Tuning a nanobody against CutA

The starting design was a 121-residue nanobody that sat with all three CDR loops against the divalent-cation tolerance protein CutA from Candidatus Woesearchaeota. Every structure and binding outcome here came from computational prediction, with nothing measured at the bench.

Target: MLALYIPCKDKEEAQRISMDLLKKKLIACSNIIPATSIYLWEGKIEESDEQIIIAKTLKEKYDAIEKEVALLHSYDCPCITALKIEKINKKYLDWLKKTIGD

Starting nanobody: QVQLVESGGGLVQAGGSLRLSCTASGYTGSPFRMAWYRQAPGKERELVAAIRTDGLTLYADSVKGRFTISRDNTKNTVSLQMDSLKPEDTAVYYCNAMYAINLHKGSDEFWGQGTQVTVSS

The predicted pose of the binder on its target:
Amino acid sequence: MLALYIPCKDKEEAQRISMDLLKKKLIACSNIIPATSIYLWEGKIEESDEQIIIAKTLKEKYDAIEKEVALLHSYDCPCITALKIEKINKKYLDWLKKTIGD
Amino acid sequence: QVQLVESGGGLVQAGGSLRLSCTASGYTGSPFRMAWYRQAPGKERELVAAIRTDGLTLYADSVKGRFTISRDNTKNTVSLQMDSLKPEDTAVYYCNAMYAINLHKGSDEFWGQGTQVTVSS
Repeated sequence: MLALYIPCKDKEEAQRISMDLLKKKLIACSNIIPATSIYLWEGKIEESDEQIIIAKTLKEKYDAIEKEVALLHSYDCPCITALKIEKINKKYLDWLKKTIGD
Repeated sequence: QVQLVESGGGLVQAGGSLRLSCTASGYTGSPFRMAWYRQAPGKERELVAAIRTDGLTLYADSVKGRFTISRDNTKNTVSLQMDSLKPEDTAVYYCNAMYAINLHKGSDEFWGQGTQVTVSS
């Protein structure tokens, strides 16, 4: 089971990508969290306001999600990070598998 | 000034084919994503197909198996081959191009003026 971390340029993009992934049953849920991003770019430290998608999904969905996000995202090189969920409560896991499972 | 010049629209009978073409010019570098959108009267604009510089593609469910998107990265030209056309495909088709700005600030996005596709029954 995976949590996905996907920074987006703004809330509209995060909502649009989340809605697409939900409709295709590639993710079970999405939280959208504001963030201040600080990063290196062309020899300088840059800062941007971003909206982070935190989504829950199954391991077998990742490759399809990566392709979908790459084509919908406004970034040329979007960050599409998968984090392994070590533990989750049984009722939530059962709901997730029923909702987006094969 | 960025220009997207579309061509290939027109009138065709149902079951026929058309090929749309669009060339992007006036920007430094190549767009990382090119796409075709369409809008029928009284409806919202919808994504039809998209393609990235590495060849990765996405299609709307309504056109899968009938439409094929392709691009020439050296000329910044995107094409949409439309086969087995249906009256429901009647719309203005818009070319779209996205150019990278920064890893965390999004892209510059540009639109063509549109080309009419009309599919008669």

Numbering is sequential along each chain, and all swaps are in the binder. Its R33, R52, L56 and L58 gathered around L71 on a target helix, with R52 also salt-bridging target D76. Binder F32 rested on the target loop at Y75 and D76, and binder S107 hydrogen-bonded to that loop's S74 backbone. CDR3 residues 102 to 105 reached the target strands carrying Y39, W41, E46 and E50. Each step modified the baseline, meaning the best design up to then.

Step 1. With I to L at position 51, L to H at 56 and G to R at 106, the binder likely ranked below the baseline. L56 had lain against target K67 and L71, which histidine only grazed, and binder N102 and H104 lost their packing on target Y39. New contacts elsewhere apparently did not compensate.

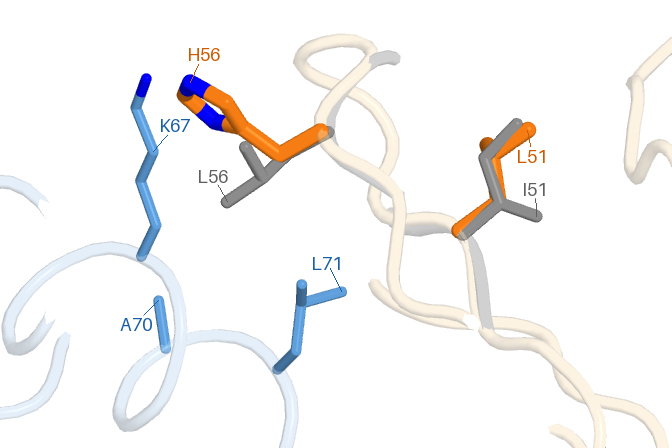
L to H at 56 and I to L at 51 near target K67, A70 and L71, with old side chains gray, new ones orange and target residues blue. Dashes in these pictures mark polar contacts in a single prediction; the text goes by what most predictions agree on, which may be fewer bonds.

Step 2. When M to N at position 98, A to Y at 100 and S to L at 107 were introduced, the predicted complex was far weaker. No reliable pose emerged. Leucine lacks the hydroxyl that S107 offered target S74, though the bulky tyrosine may also have interfered.

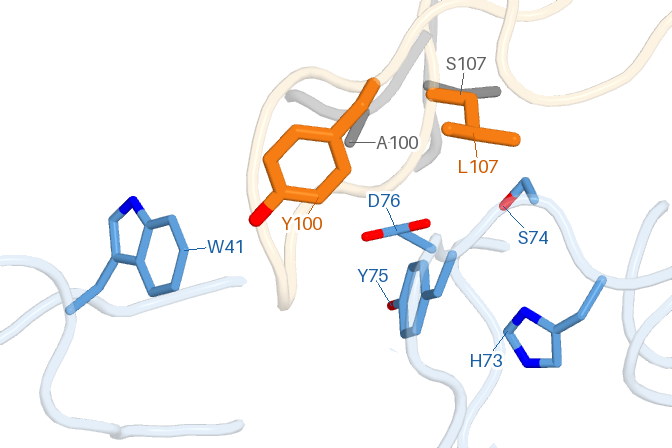
S to L at 107 and A to Y at 100 near target W41, S74 and D76.

Step 3. The variant with F to Y at position 32 and S to Q at 107 was expected to bind far less tightly than the baseline. Its placement was uncertain. Both swaps enlarged residues facing the target's S74 to D76 loop, where room may have been limited.

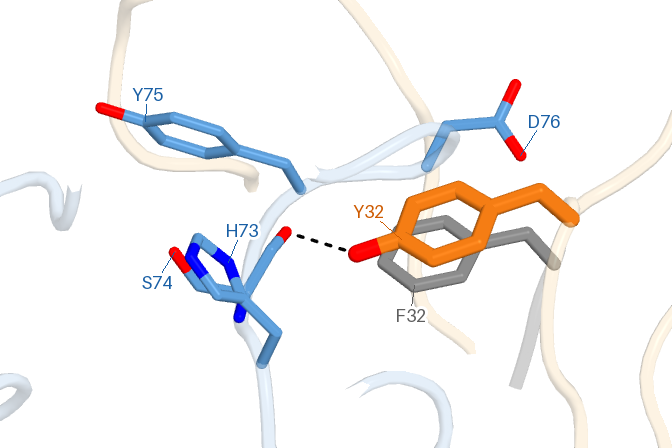
F to Y at 32 beside target H73 through D76.

Step 4. For R to D at position 33 and T to R at 57, predicted binding worsened sharply, with no dependable pose. R33 had hydrogen-bonded to the backbone of target L71, and aspartate cannot replace arginine as a donor, which may explain part of the drop.

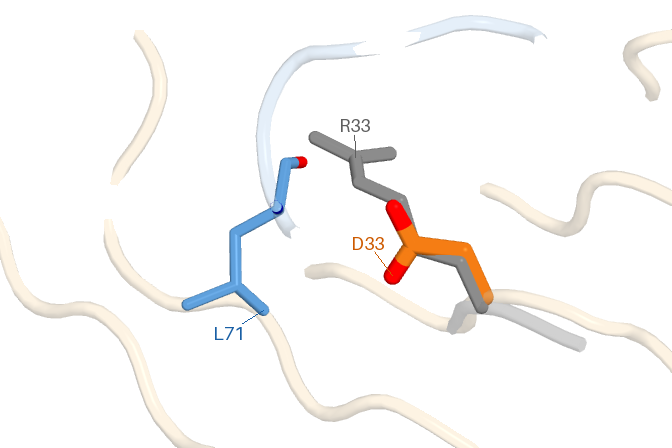
R to D at 33 beside target L71, with the variant laid onto the earlier pose.

Step 5. With R to L at position 33 and N to R at 102, the binder likely fell below the baseline. Leucine gave up the hydrogen bond to target L71. Binder R102 gained a salt bridge to target E46, but binder K105 lost its own, so the pairing merely changed hands.

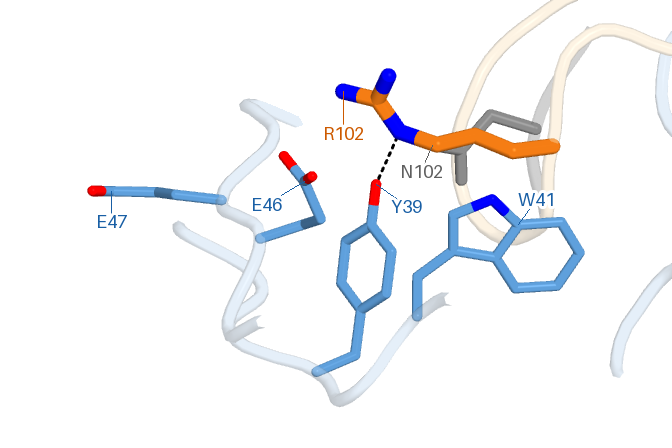
N to R at 102 near target Y39, W41 and E46.

Step 6. When F to W at position 32, L to F at 56 and N to T at 102 went in, the modelled complex was much weaker. Contacts with the target's loop, helix and strands were all edited at once, and without a trustworthy pose the cause stayed open.

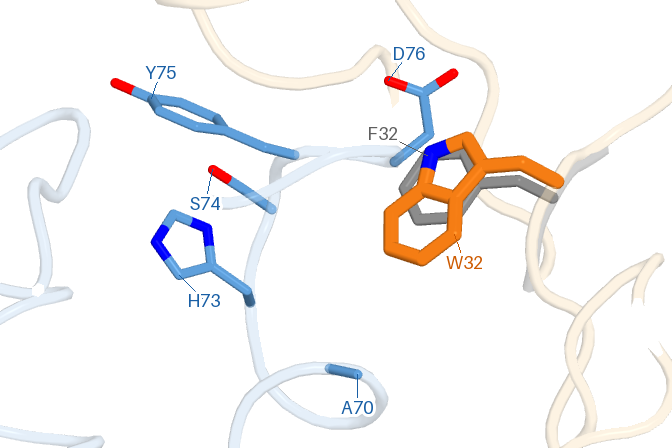
F to W at 32 near target A70, Y75 and D76.

Step 7. The variant carrying F to N at position 32 and S to T at 107 was predicted to bind much less tightly. It could not be placed reliably. A small polar asparagine would plausibly cover target Y75 and D76 less well than the phenyl ring had.

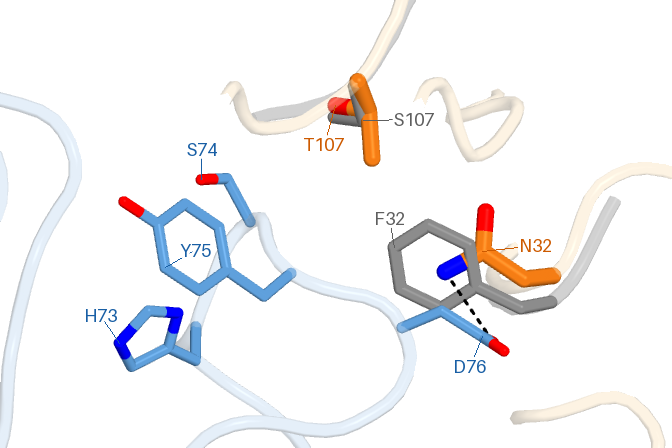
F to N at 32 and S to T at 107 beside target H73 through D76.

Step 8. After R to L at position 33 and L to A at 56, computed binding worsened greatly, and the pose was unclear. Both original residues had touched target L71, so losing a hydrogen bond donor and shortening a hydrophobic side chain may have released the helix.

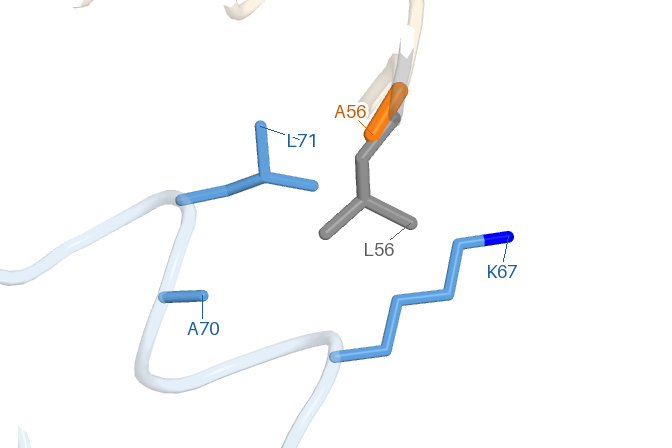
L to A at 56 near target K67, A70 and L71.

Step 9. With L to I at position 56, H to F at 104 and K to Q at 105, the binder likely ranked alongside the baseline. Isoleucine still touched target L71, and phenylalanine settled against target W41 and C77. Glutamine gave up the salt bridge to target E46 but took over the histidine's partners, Y39, S48, E50 and Y75. These trades seemingly cancelled out, and the starting design remained the baseline.

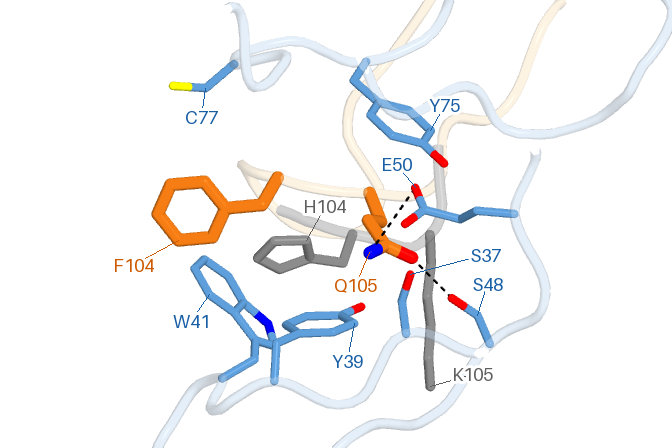
K to Q at 105 and H to F at 104 near target Y39, W41, E50 and C77, with the old binder laid onto the new pose.

Step 10. When F to M at position 32, L to W at 103 and S to G at 107 were introduced, the predicted complex was weaker. The originals had contacted target Y75 and D76, W41, and S74 respectively, but the new arrangement was too uncertain to explain the decline.

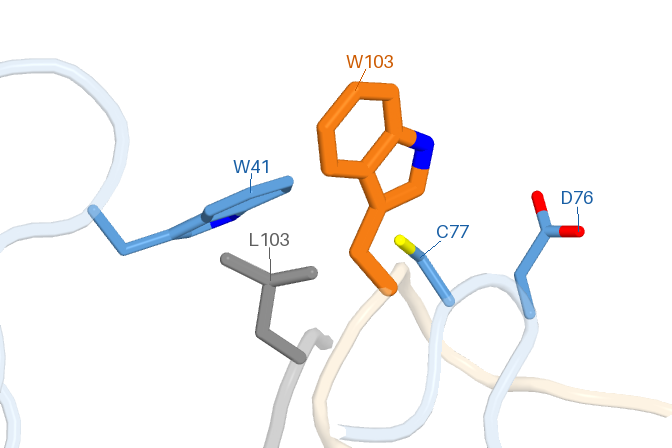
L to W at 103 near target W41, D76 and C77.

Step 11. The variant with F to L at position 32 and R to S at 52 was expected to bind far more weakly, and it had no convincing pose. R52 had bonded to the backbones of target A70 and D76 while pairing with the D76 charge. Short, neutral serine probably could not cover those jobs.

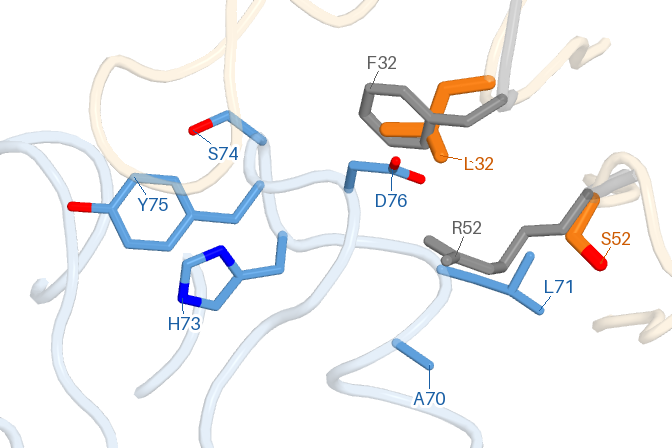
F to L at 32 and R to S at 52 near target A70, L71, Y75 and D76.

Step 12. For A to S at position 100 and N to Q at 102, predicted binding improved, and this became the baseline. Serine sat against target D76, which alanine had only brushed. Glutamine, one methylene longer than asparagine, kept the hydrogen bond to target Y39 and the W41 contact while adding a hydrogen bond to E46. Binder L103 gained a backbone-to-backbone bond with target C77, although binder H104 let go of target S48 and E50.

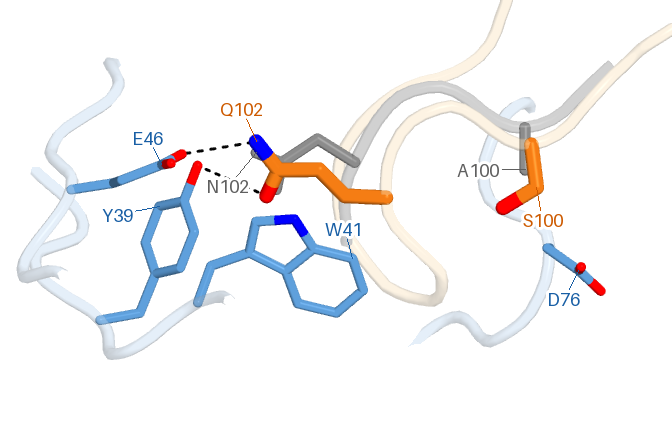
N to Q at 102 and A to S at 100 near target Y39, W41, E46 and D76.

Step 13. With T to V at position 57 and Q to L at 102, the binder likely ranked below the new baseline. Leucine still lay on target W41 but could not hydrogen-bond to Y39 or E46. A new backbone bond from binder V57 to target K67 apparently did not offset that.

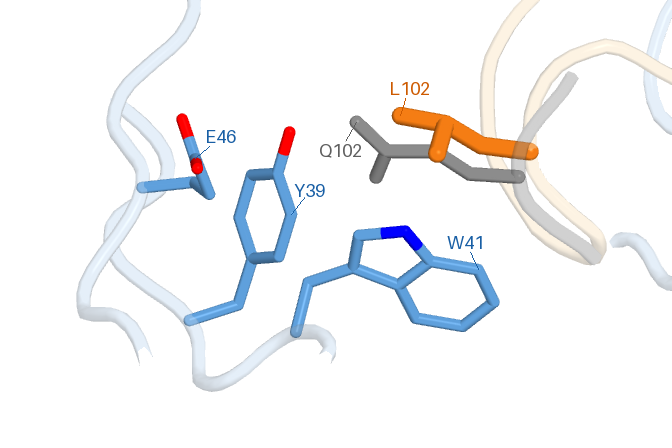
Q to L at 102 near target Y39, W41 and E46.

Step 14. When T to S at position 28, S to A at 100 and Q to N at 102 went in, the modelled complex was weaker. This undid step 12, and its contact changes reversed too. Since position 28 had no lasting target contact, the result supported binder S100 and Q102 as a pair without separating them.

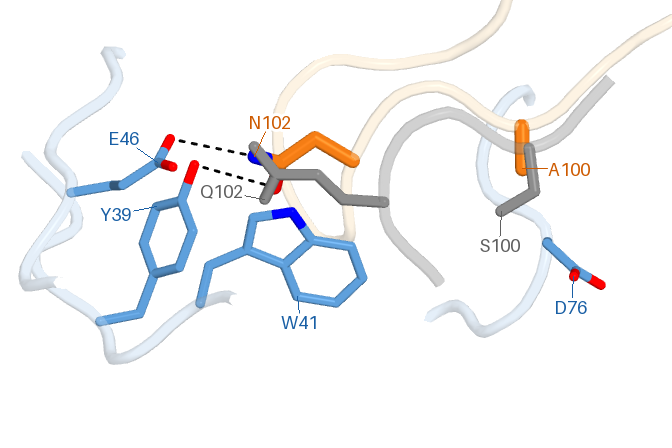
Q to N at 102 and S to A at 100 near target Y39, W41, E46 and D76.

Step 15. The variant with F to Y at position 32, L to T at 56 and G to P at 106 was predicted to bind far less tightly. Tyrosine bonded to the target S74 backbone but lost the packing on Y75, and threonine no longer lay against target L71. Binder Q102 and K105 also lost hydrogen bonds, perhaps because proline reshaped CDR3. The contacts gained seemingly counted for less.

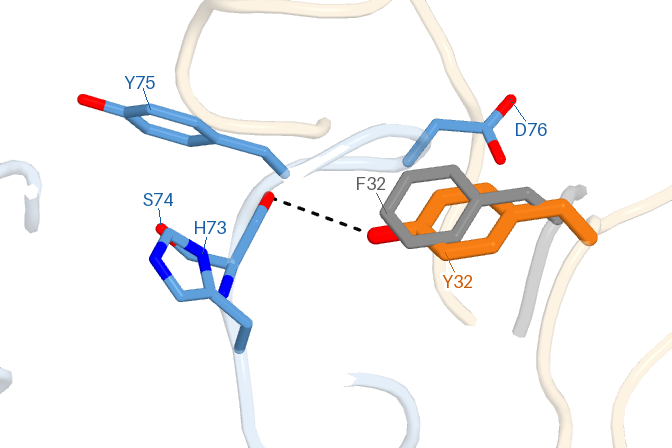
F to Y at 32 beside target S74, Y75 and D76.

Step 16. After S to T at position 30, L to R at 56 and G to T at 106, computed binding improved, and all three joined the baseline. Arginine exchanged leucine's packing on target K67 and L71 for a salt bridge with E66 on the same helix. Neither threonine made much contact, so the bridge was a plausible cause, though never tested alone.

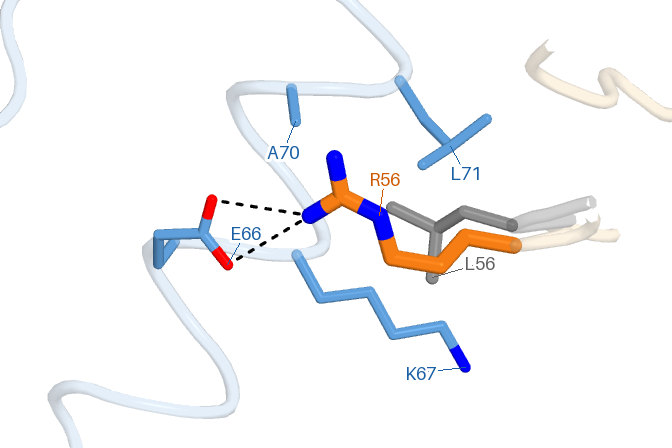
L to R at 56 near target E66, K67 and L71.

Step 17. With F to N at position 32 and K to S at 105, the binder likely ranked far below the baseline, and its pose was unresolved. By then K105 lay along target Y39 and Y75, hydrogen-bonding to S37 and salt-bridging E50. Serine lacks that reach and charge, but the loss of the F32 ring may also have contributed.

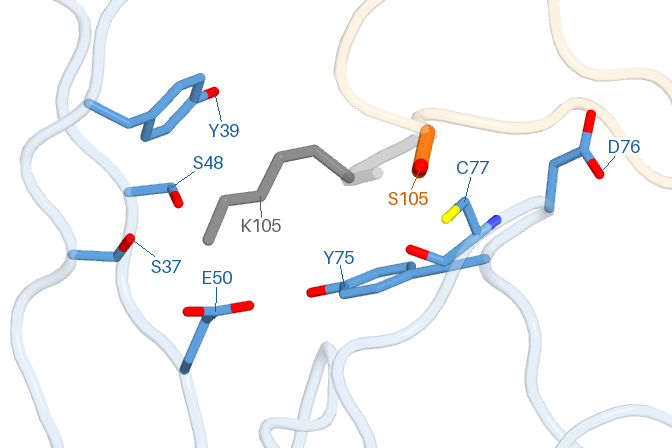
K to S at 105 near target S37, Y39, E50 and Y75, with the variant laid onto the earlier pose.

Step 18. When F to Y at position 32 and L to F at 58 were introduced, the predicted complex was much weaker, with no reliable placement. L58 had nestled among target E68, L71 and L72, where a rigid ring might fit poorly. However, tyrosine at 32 had accompanied large drops before.

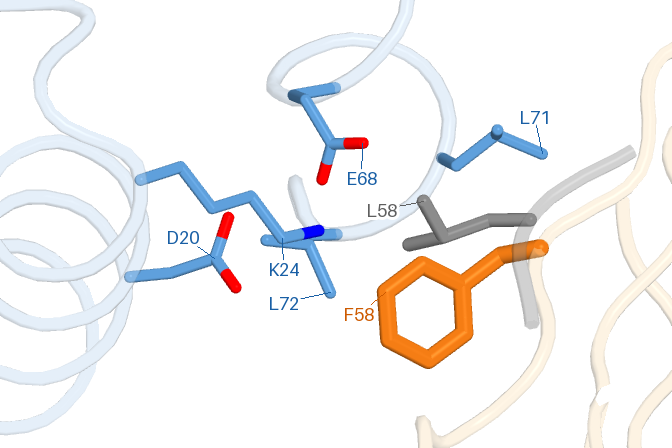
L to F at 58 near target E68, L71 and L72.

The best design was the one from step 16, carrying T30, R56, S100, Q102 and T106. It was predicted to bind far better than the start, with moderate confidence in its interface.

Final nanobody: QVQLVESGGGLVQAGGSLRLSCTASGYTGTPFRMAWYRQAPGKERELVAAIRTDGRTLYADSVKGRFTISRDNTKNTVSLQMDSLKPEDTAVYYCNAMYSIQLHKTSDEFWGQGTQVTVSS

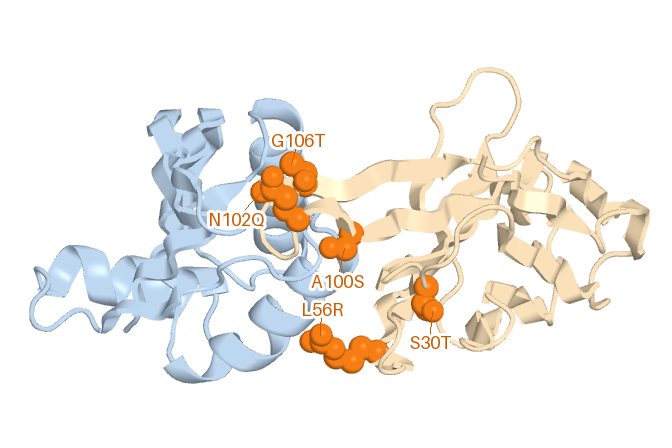
The final complex, with the target pale blue, the binder pale orange and side chains that differ from the start as orange spheres.

At the target's S74 to D76 loop, the predictions favored keeping the binder's phenyl ring at 32 and small hydroxyl at 107. Every variant that changed either ranked lower, though always with other swaps present. Along the target helix, they favored arginines at 33 and 52 to donate backbone hydrogen bonds, leucine at 58 for hydrophobic packing, and arginine at 56 within reach of target E66.

In CDR3, the predictions favored serine at 100 together with glutamine at 102, whose amide spanned target Y39 and E46. They also favored leucine at 103 against target W41 and a long polar side chain at 105 facing target E50. Positions 104 and 105 tolerated one joint change. The things to avoid, on this evidence, were replacing F32 or S107, removing the arginines at 33 and 52, and trading hydrogen-bonding reach for a hydrophobic side chain at 102 or a short one at 105.